Our target is a sulfurtransferase of the TusA family from Actinomycetes, or possibly one domain of it. The site we will look at combines a patch of beta strands, the side of a helix and nearby loops, including a proline-rich tail.

The target sequence: MPVRPTAEDTPPPAVVVDAGGEPWERVEPLLTRRVEALPRASVLELLATGPGVHTALPGWCAARGHALSAGPRNGAASVFRIAKNTLPAVPSPPEM

The starting binder, a nanobody: QVQLVESGGGLVQPGGSLRLSCAASGFTIYSNDMYWVRQAPGKGPEWLSHMSLDGIYAKYTDSVKGRFTISRDNAKNTLYLQMNSLKPDDTAVYYCVAIILGYYAREYWGQGTQVTVSS

Predicted complex (target, then binder):
């Protein structure tokens, strides 16, 4: 069995956007611009606590073929990670 | 470490039903995009269904829409695919897939579970 790294073994994303408490309406144009500038499959980390972000982000990413993950919600801060163009062009299954 | 283990496959007659399970460890399924993918003999992989974090968004390809339902149990950290009205064309190995986002996007696949639909 090959040794696979855990998610904890990878360094954090190089691109971080701190949107603070801005509402989704303010965050969305910033994300559109910043994600458009990313290389394919690159990861952006979004820090956001504003209203509407948590509920709107999954649909926004899905409509654009971006992958999305979130860390645990502790306190006011929410951490999201977005990878450009990972849906539905995700790579083939591993060799058997 | 990240691990995905599929189960629930088997031999079923056309029109039958199966429920596939995917037990995840090393990460939480409610914080990540989760997918079901199948690969039939001699064909490329087909991405069937996608569930977003917190289950807010779920998507299906046209070939399974209305017949397959993705769901999850966060307490068990387990993803499900309910497959109804199965057809011979559904015969494939079914995989659970997670895309984990660190510095790079990393894909993790389970070993797959065989589903065979035959009269």
């Amino acid at each position: 069995m090959p040794v696979r790294p855990t998610a904890e073994d990878t360094p954090p994303p190089a691109v971080v956007v701190d949107a603070g408490g801005e509402p989704w309406e303010r965050v969305e144009p910033l994300l559109t611009r910043r994600v458009e500038a990313l290389p394919r499959a690159s990861v952006l980390e979004l820090l956001a606590t504003g209203p509407g972000v948590h509920t709107a982000l999954p649909g926004w990413c899905a409509a654009r073929g971006h992958a999305l993950s979130a860390g645990p919600r502790n306190g006011a801060a929410s951490v999201f990670r977005i990878a450009k163009n990972t849906l539905p062009a995700v790579p083939s299954p591993p060799e058997m | 470490q990240v691990q995905l283990v599929e189960s629930g496959g088997g031999l079923v007659q056309p029109g039958g039903s199966l429920r596939l399970s995917c037990a995840a460890s090393g990460f939480t399924i409610y914080s990540n995009d989760m997918y079901w993918v199948r690969q039939a003999p001699g064909k490329g992989p087909e991405w069937l269904s996608h569930m977003s974090l917190d289950g807010i968004y779920a998507k299906y390809t046209d070939s399974v829409k209305g017949r397959f339902t993705i769901s999850r149990d966060n307490a068990k950290n387990t993803l499900y695919l309910q497959m109804n009205s199965l057809k011979p064309d559904d015969t494939a190995v079914y995989y659970c897939v997670a895309i984990i986002l660190g510095y790079y996007a990393r894909e993790y696949w389970g070993q797959g579970t065989q589903v065979t639909v035959s009269s």

Every structure here, and every effect on binding, was predicted by computer rather than measured. Residues are numbered sequentially along each chain, without an antibody scheme. Mutations were always made in the binder, on the best design so far, which we will call the parent sequence.

## Step 1: D33L and Y104I

We began in two loops. Asp33, in CDR1, packed against the target's Leu68 and hydrogen-bonded to its backbone, while Tyr104, in CDR3, grazed the target's Val43. With D33L and Y104I, the design scored below the parent sequence. No reliable complex emerged. Leucine cannot make a side-chain hydrogen bond, which may have mattered, but either mutation could be responsible.

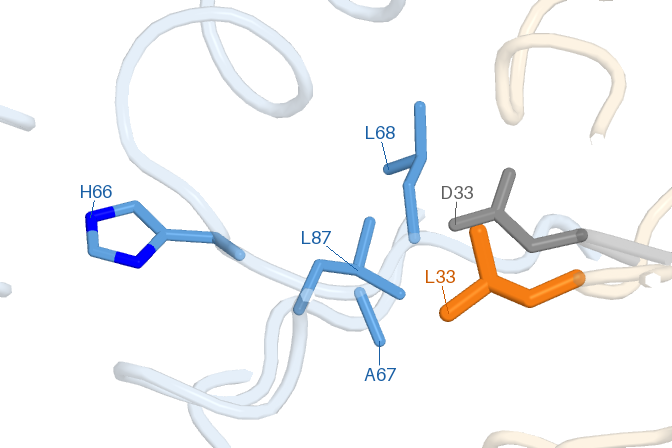
D33L overlaid on the parent's pose near target Leu68 and Leu87, with the old side chain gray, the new one orange and target residues blue. The close-ups each come from a single predicted structure, whose polar contacts are dashed; the text counts only contacts that most of the models share.

## Step 2: S52M and L101N

Ser52, in CDR2, only brushed the target's Pro58, whereas Leu101, in CDR3, lay across its strands, touching Val43, Ala67 to Ser69 and Arg81 to Ala83. Together, S52M and L101N were expected to reduce affinity sharply. The binder could not be placed with confidence. Polar asparagine may suit that largely nonpolar patch poorly, and methionine may have been too bulky.

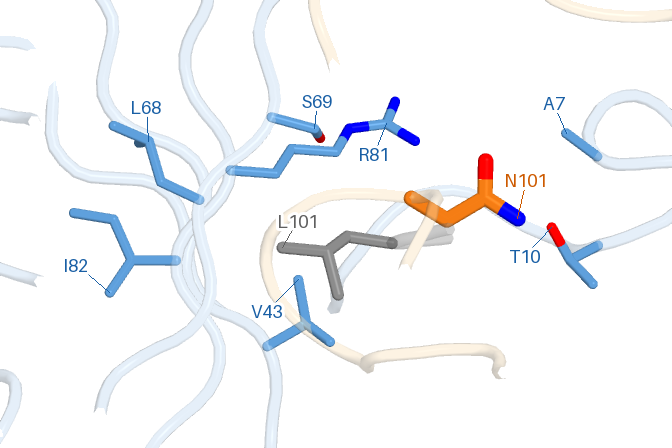
L101N overlaid on the parent's pose, near target Val43, Leu68 and Arg81.

## Step 3: D33Y and L101I

D33Y put an aromatic ring in place of the aspartate holding target Leu68, and L101I moved the branch point of the side chain covering the strands. The pair scored below the parent sequence, leaving no dependable structure to help separate their effects.

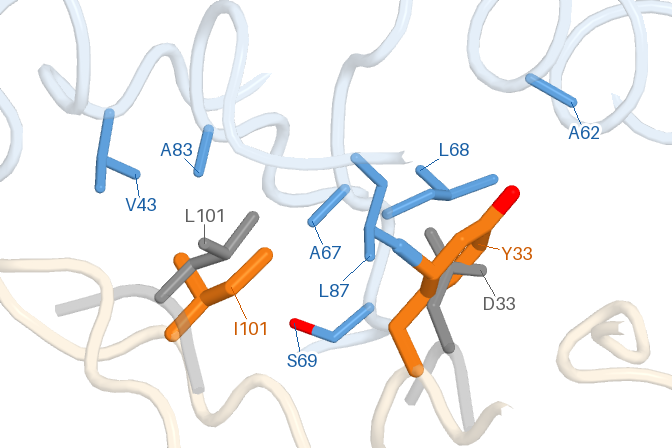
L101I and D33Y, with target Val43, Ala67, Leu68 and Leu87.

## Step 4: Y35H

Tyr35, in CDR1, rested on Leu87 in the target's tail. Y35H scored about level with the parent sequence and was not kept. Histidine found no stable partner, which suggests that the tyrosine's contact contributed little in this pose.

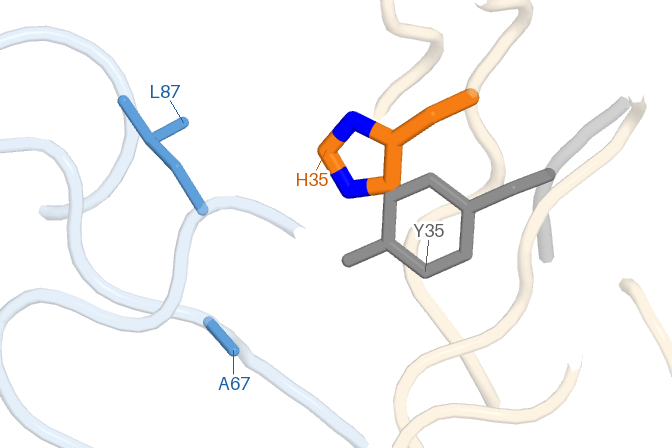
Y35H beside target Ala67 and Leu87.

## Step 5: D33Y

Here D33Y came alone, again replacing the aspartate bonded to target Leu68. It was expected to reduce affinity, and the pose was uncertain. A large ring probably fits poorly against this backbone, and it could account for the loss in step 3 without L101I.

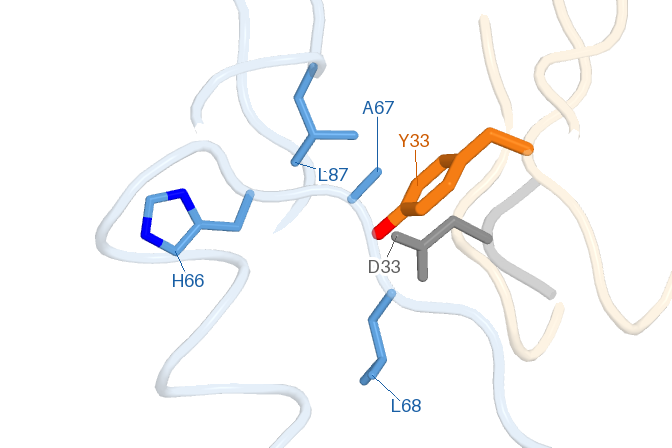
D33Y near target His66, Ala67 and Leu68.

## Step 6: S31L

Ser31, in CDR1, shared a backbone-to-backbone hydrogen bond with the target's Ala70. S31L scored far above the parent sequence and took its place.

Leucine kept that bond and added packing on Ala70. The pose also shifted: Asp33 gave up part of its hold on target Leu68 and reached Leu87, while Tyr35 gained packing on target Val90 and a hydrogen bond to the Pro88 backbone. The gain plausibly came from both the added nonpolar contact and the closer engagement of the tail.

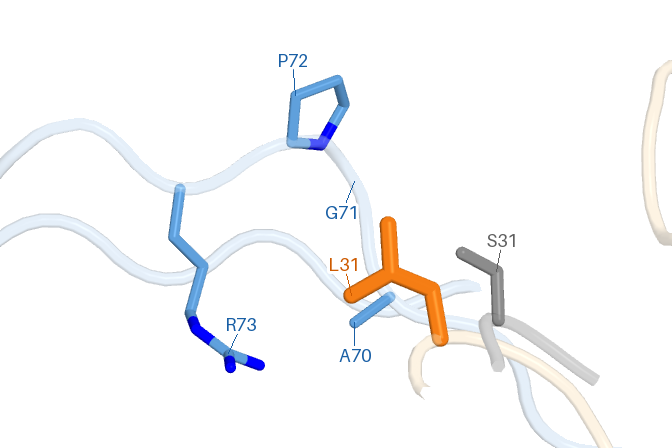
S31L alongside target Ala70 through Arg73.

## Step 7: Y30S

Next door, Tyr30 made only glancing contact with the target's Arg73. Y30S was expected to reduce affinity greatly. Serine held no lasting contact, and the pose moved, undoing the new tail contacts of Asp33 and Tyr35. The ring may support the shape of CDR1, so a residue can matter while hardly touching the target.

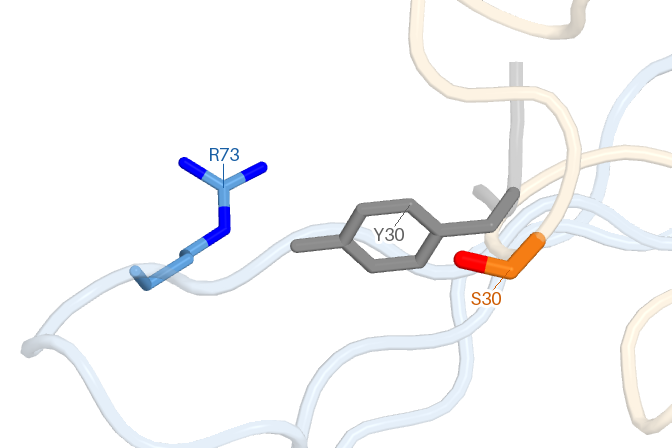
Y30S with target Arg73.

## Step 8: S52I

S52I enlarged the CDR2 serine that skimmed target Pro58, and it scored far below the parent sequence. Isoleucine did pack on Pro58 and Leu68, but the binder shifted and lost hydrogen bonds to the target's His54 and Pro88. The extra bulk seems to have displaced more useful interactions.

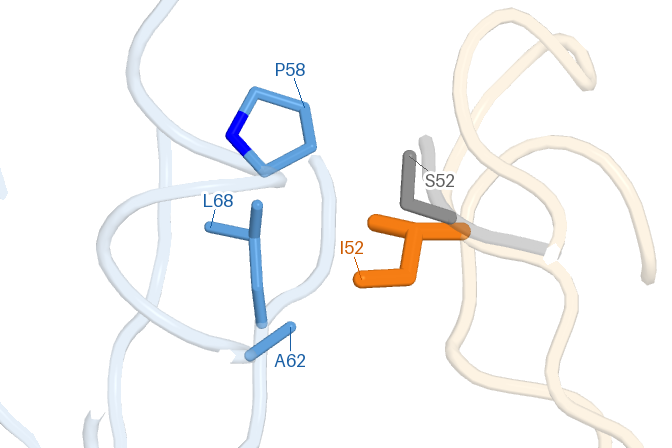
S52I among target Pro58, Ala62 and Leu68.

## Step 9: L101V

Leu101 still covered the target's strands, its backbone hydrogen-bonded to Arg81. Shortening it with L101V was expected to enhance affinity, and this became the parent sequence. Valine kept most of the packing, traded target Ile82 for Val43, and made its backbone hydrogen bond to Ser69. A more compact hydrophobic group may let the loop settle better.

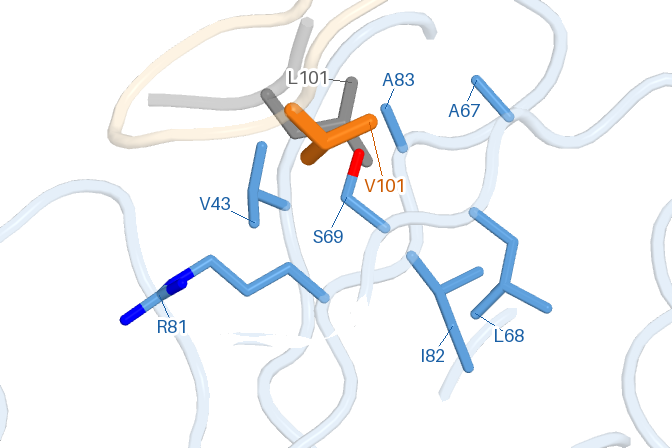
L101V against target Val43, Ala67 to Ser69 and Arg81 to Ala83.

## Step 10: D33Y and S52K

Asp33 now linked the target's Leu68 backbone and Leu87, and Ser52 remained at the edge of its Pro58. Combining D33Y with S52K scored far below the parent sequence. There was no trustworthy pose, but the result echoed earlier trouble with bulky residues at both positions.

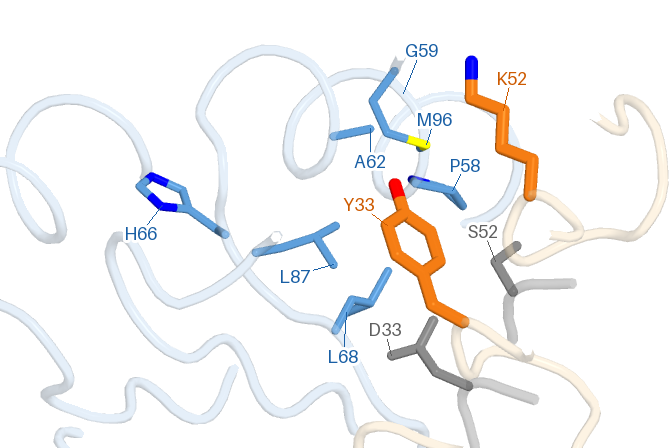
D33Y and S52K, with target Pro58, Ala62, Leu68 and Leu87.

## Step 11: Y35F

Tyr35 lay against the target's Leu87, Pro88 and Val90 and hydrogen-bonded to the Pro88 backbone. Removing its hydroxyl with Y35F left predicted affinity about unchanged, so the parent sequence stayed. Phenylalanine preserved the packing without the bond, implying that the hydroxyl was dispensable.

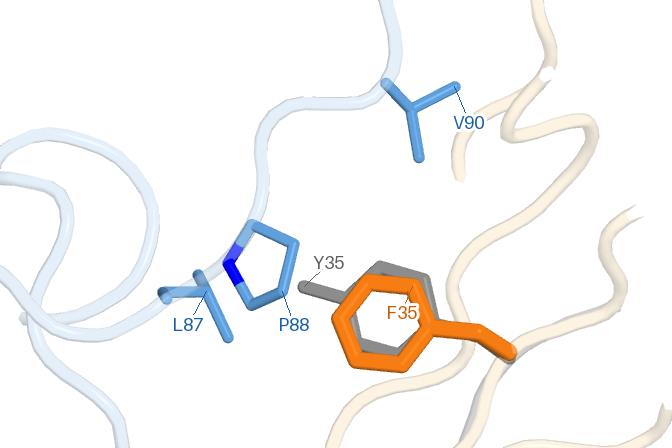
Y35F against target Leu87, Pro88 and Val90.

## Step 12: N32G and I99F

Asn32, in CDR1, hydrogen-bonded to target Ser69, and Ile99, in CDR3, leaned on target Pro88. A large reduction in affinity was expected from N32G with I99F, and no clear binding mode appeared. Glycine may have cost a bond and loosened the loop, or phenylalanine may have crowded the tail.

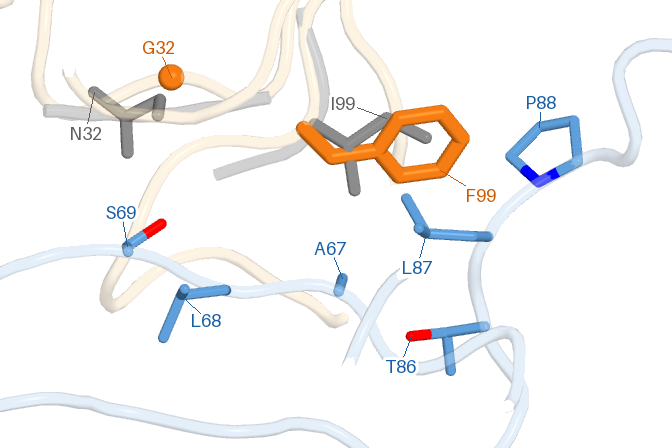
I99F and N32G overlaid on the parent's pose, near target Ser69, Leu87 and Pro88.

## Step 13: D33E and Y35F

D33E lengthened the acid between target Leu68 and Leu87, while Y35F again removed the hydroxyl near target Pro88. This pair scored above the parent sequence, and both mutations were carried forward.

Glutamate kept the hydrogen bond to the Leu68 backbone and packed on Ala67, Leu68 and Leu87, and Phe35 stayed on the tail. The binder's His50 and Tyr57 also gained contacts with target Leu87 and Pro58, respectively. Since Y35F alone had been neutral on the same parent, glutamate's longer reach probably supplied the gain.

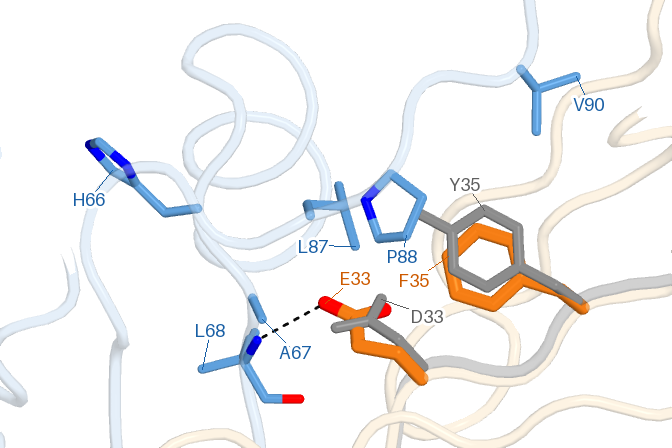
D33E and Y35F, with target Ala67, Leu68, Leu87, Pro88 and Val90.

## Step 14: E33L and L53V

E33L replaced that glutamate at target Leu68, and L53V shortened a CDR2 leucine nestled among the target's Pro58, Leu68, Ala70 and Phe80. The design scored far below the parent sequence, with its placement unresolved. A lost hydrogen bond, an underfilled hydrophobic patch or both could explain it.

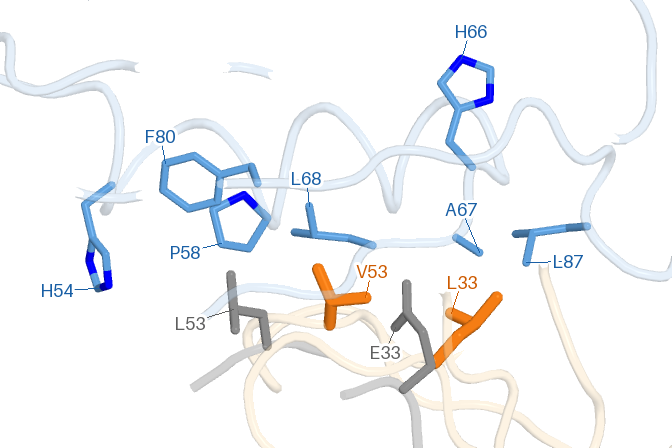
L53V and E33L near target Pro58, Leu68, Phe80 and Leu87.

## Step 15: Y30W and Y104H

Tyr30 and Tyr104 lightly touched the target's Arg73 and Val43, respectively. Swapping their rings through Y30W and Y104H was expected to reduce affinity greatly. No convincing complex was obtained, and such faint original contacts do not explain the drop.

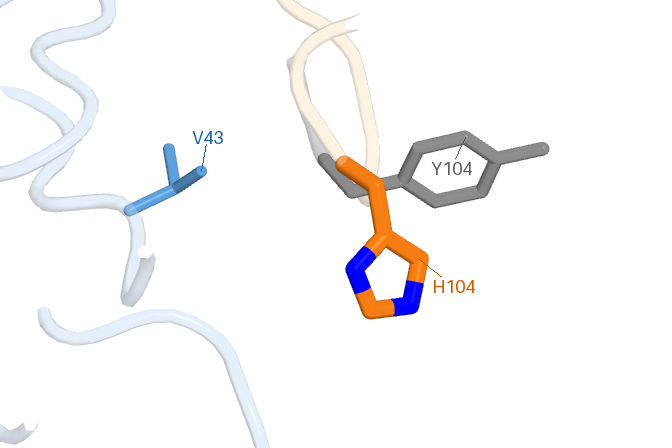
Y104H overlaid on the parent's pose beside target Val43.

## Step 16: D54N

The binder's Asp54, in CDR2, packed against and hydrogen-bonded to the target's His54, and formed a salt bridge with its Arg73. D54N, similar in shape but uncharged, scored below the parent sequence. Asparagine merely grazed His54, and neighbouring Leu53 lost target Pro58 and Phe80. The negative charge appears to anchor this loop.

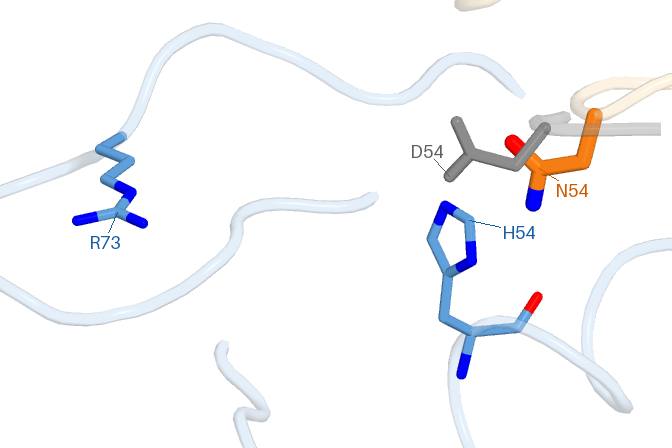
D54N with target His54 and Arg73.

## Step 17: E33F and D54G

E33F and D54G removed both acids, one from the target's Leu68 backbone and the other from its His54 and Arg73. The result scored far below the parent sequence. Phe33 packed on target Ala62, Ala67, Leu68 and Leu87, while Gly54 had no persistent partner. Added packing apparently could not replace the polar interactions, though each mutation's share is unknown.

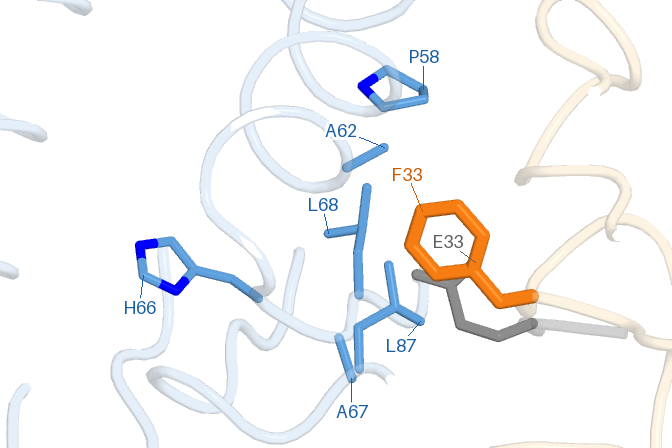
E33F among target Ala62, Ala67, Leu68 and Leu87.

## Step 18: D54H

D54H placed an imidazole ring where aspartate had engaged target His54 and Arg73. It was expected to reduce affinity. The new histidine still packed on the target's His54, but without the hydrogen bond or salt bridge, again pointing to the value of a carboxylate.

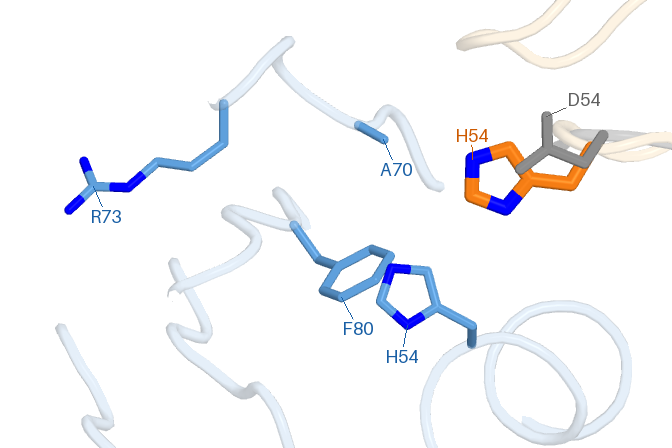
D54H near target His54, Arg73 and Phe80.

## Step 19: F35L and Y103G

Phe35 spanned the target's Leu87, Pro88 and Val90, while Tyr103, in CDR3, just reached its Pro12 and Val43. With F35L and Y103G, the design scored below the parent sequence. Leu35 retained only Pro88, Gly103 stayed marginal, and the binder's Asp54 lost its hold on target His54. Thinner packing on the tail is one possible cause, and a more flexible CDR3 another.

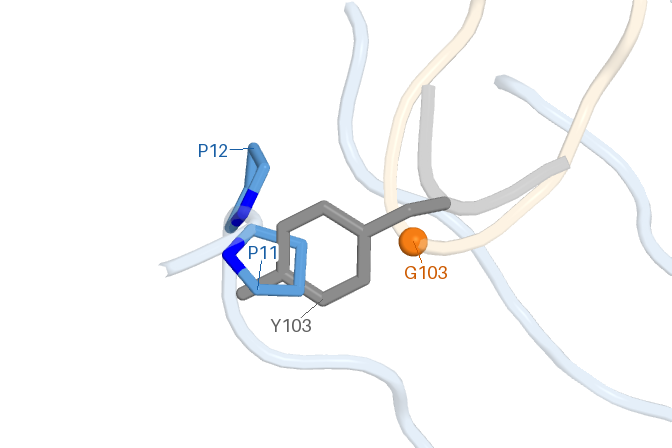
Y103G beside target Pro11 and Pro12.

## What this target wants

The best design came from step 13. It carried S31L, D33E, Y35F and L101V, scored far above the starting nanobody and had a confidently predicted interface.

Its sequence: QVQLVESGGGLVQPGGSLRLSCAASGFTIYLNEMFWVRQAPGKGPEWLSHMSLDGIYAKYTDSVKGRFTISRDNAKNTLYLQMNSLKPDDTAVYYCVAIIVGYYAREYWGQGTQVTVSS

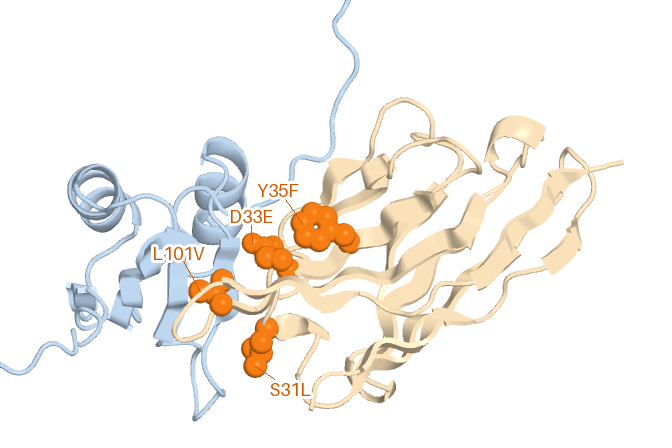
The whole final complex, with the target pale blue, the binder pale orange and side chains changed from the start as orange spheres.

Along the target's strand from Ala67 to Ala70, the predictions favor hydrogen bonds combined with close packing. That means leucine at binder position 31 against Ala70, glutamate at 33 reaching the Leu68 backbone, and a compact, hydrophobic valine at 101, with Asn32 bonding to Ser69.

In CDR2, they favor a negatively charged Asp54 facing the target's His54 and Arg73, next to Leu53 on the patch around target Pro58 and Phe80. On the target's tail, an aromatic ring at binder position 35 covers Leu87, Pro88 and Val90 and needs no hydroxyl, while Ile99 and the framework's Trp47 add packing. Positions 32, 53 and 99 were changed only in pairs, so their individual needs are less certain.

The predictions argue against bulk at binder position 52, aromatic or purely hydrophobic residues at 33, and loss of the charge at 54. They also favor keeping Tyr30, however little of the target it touches.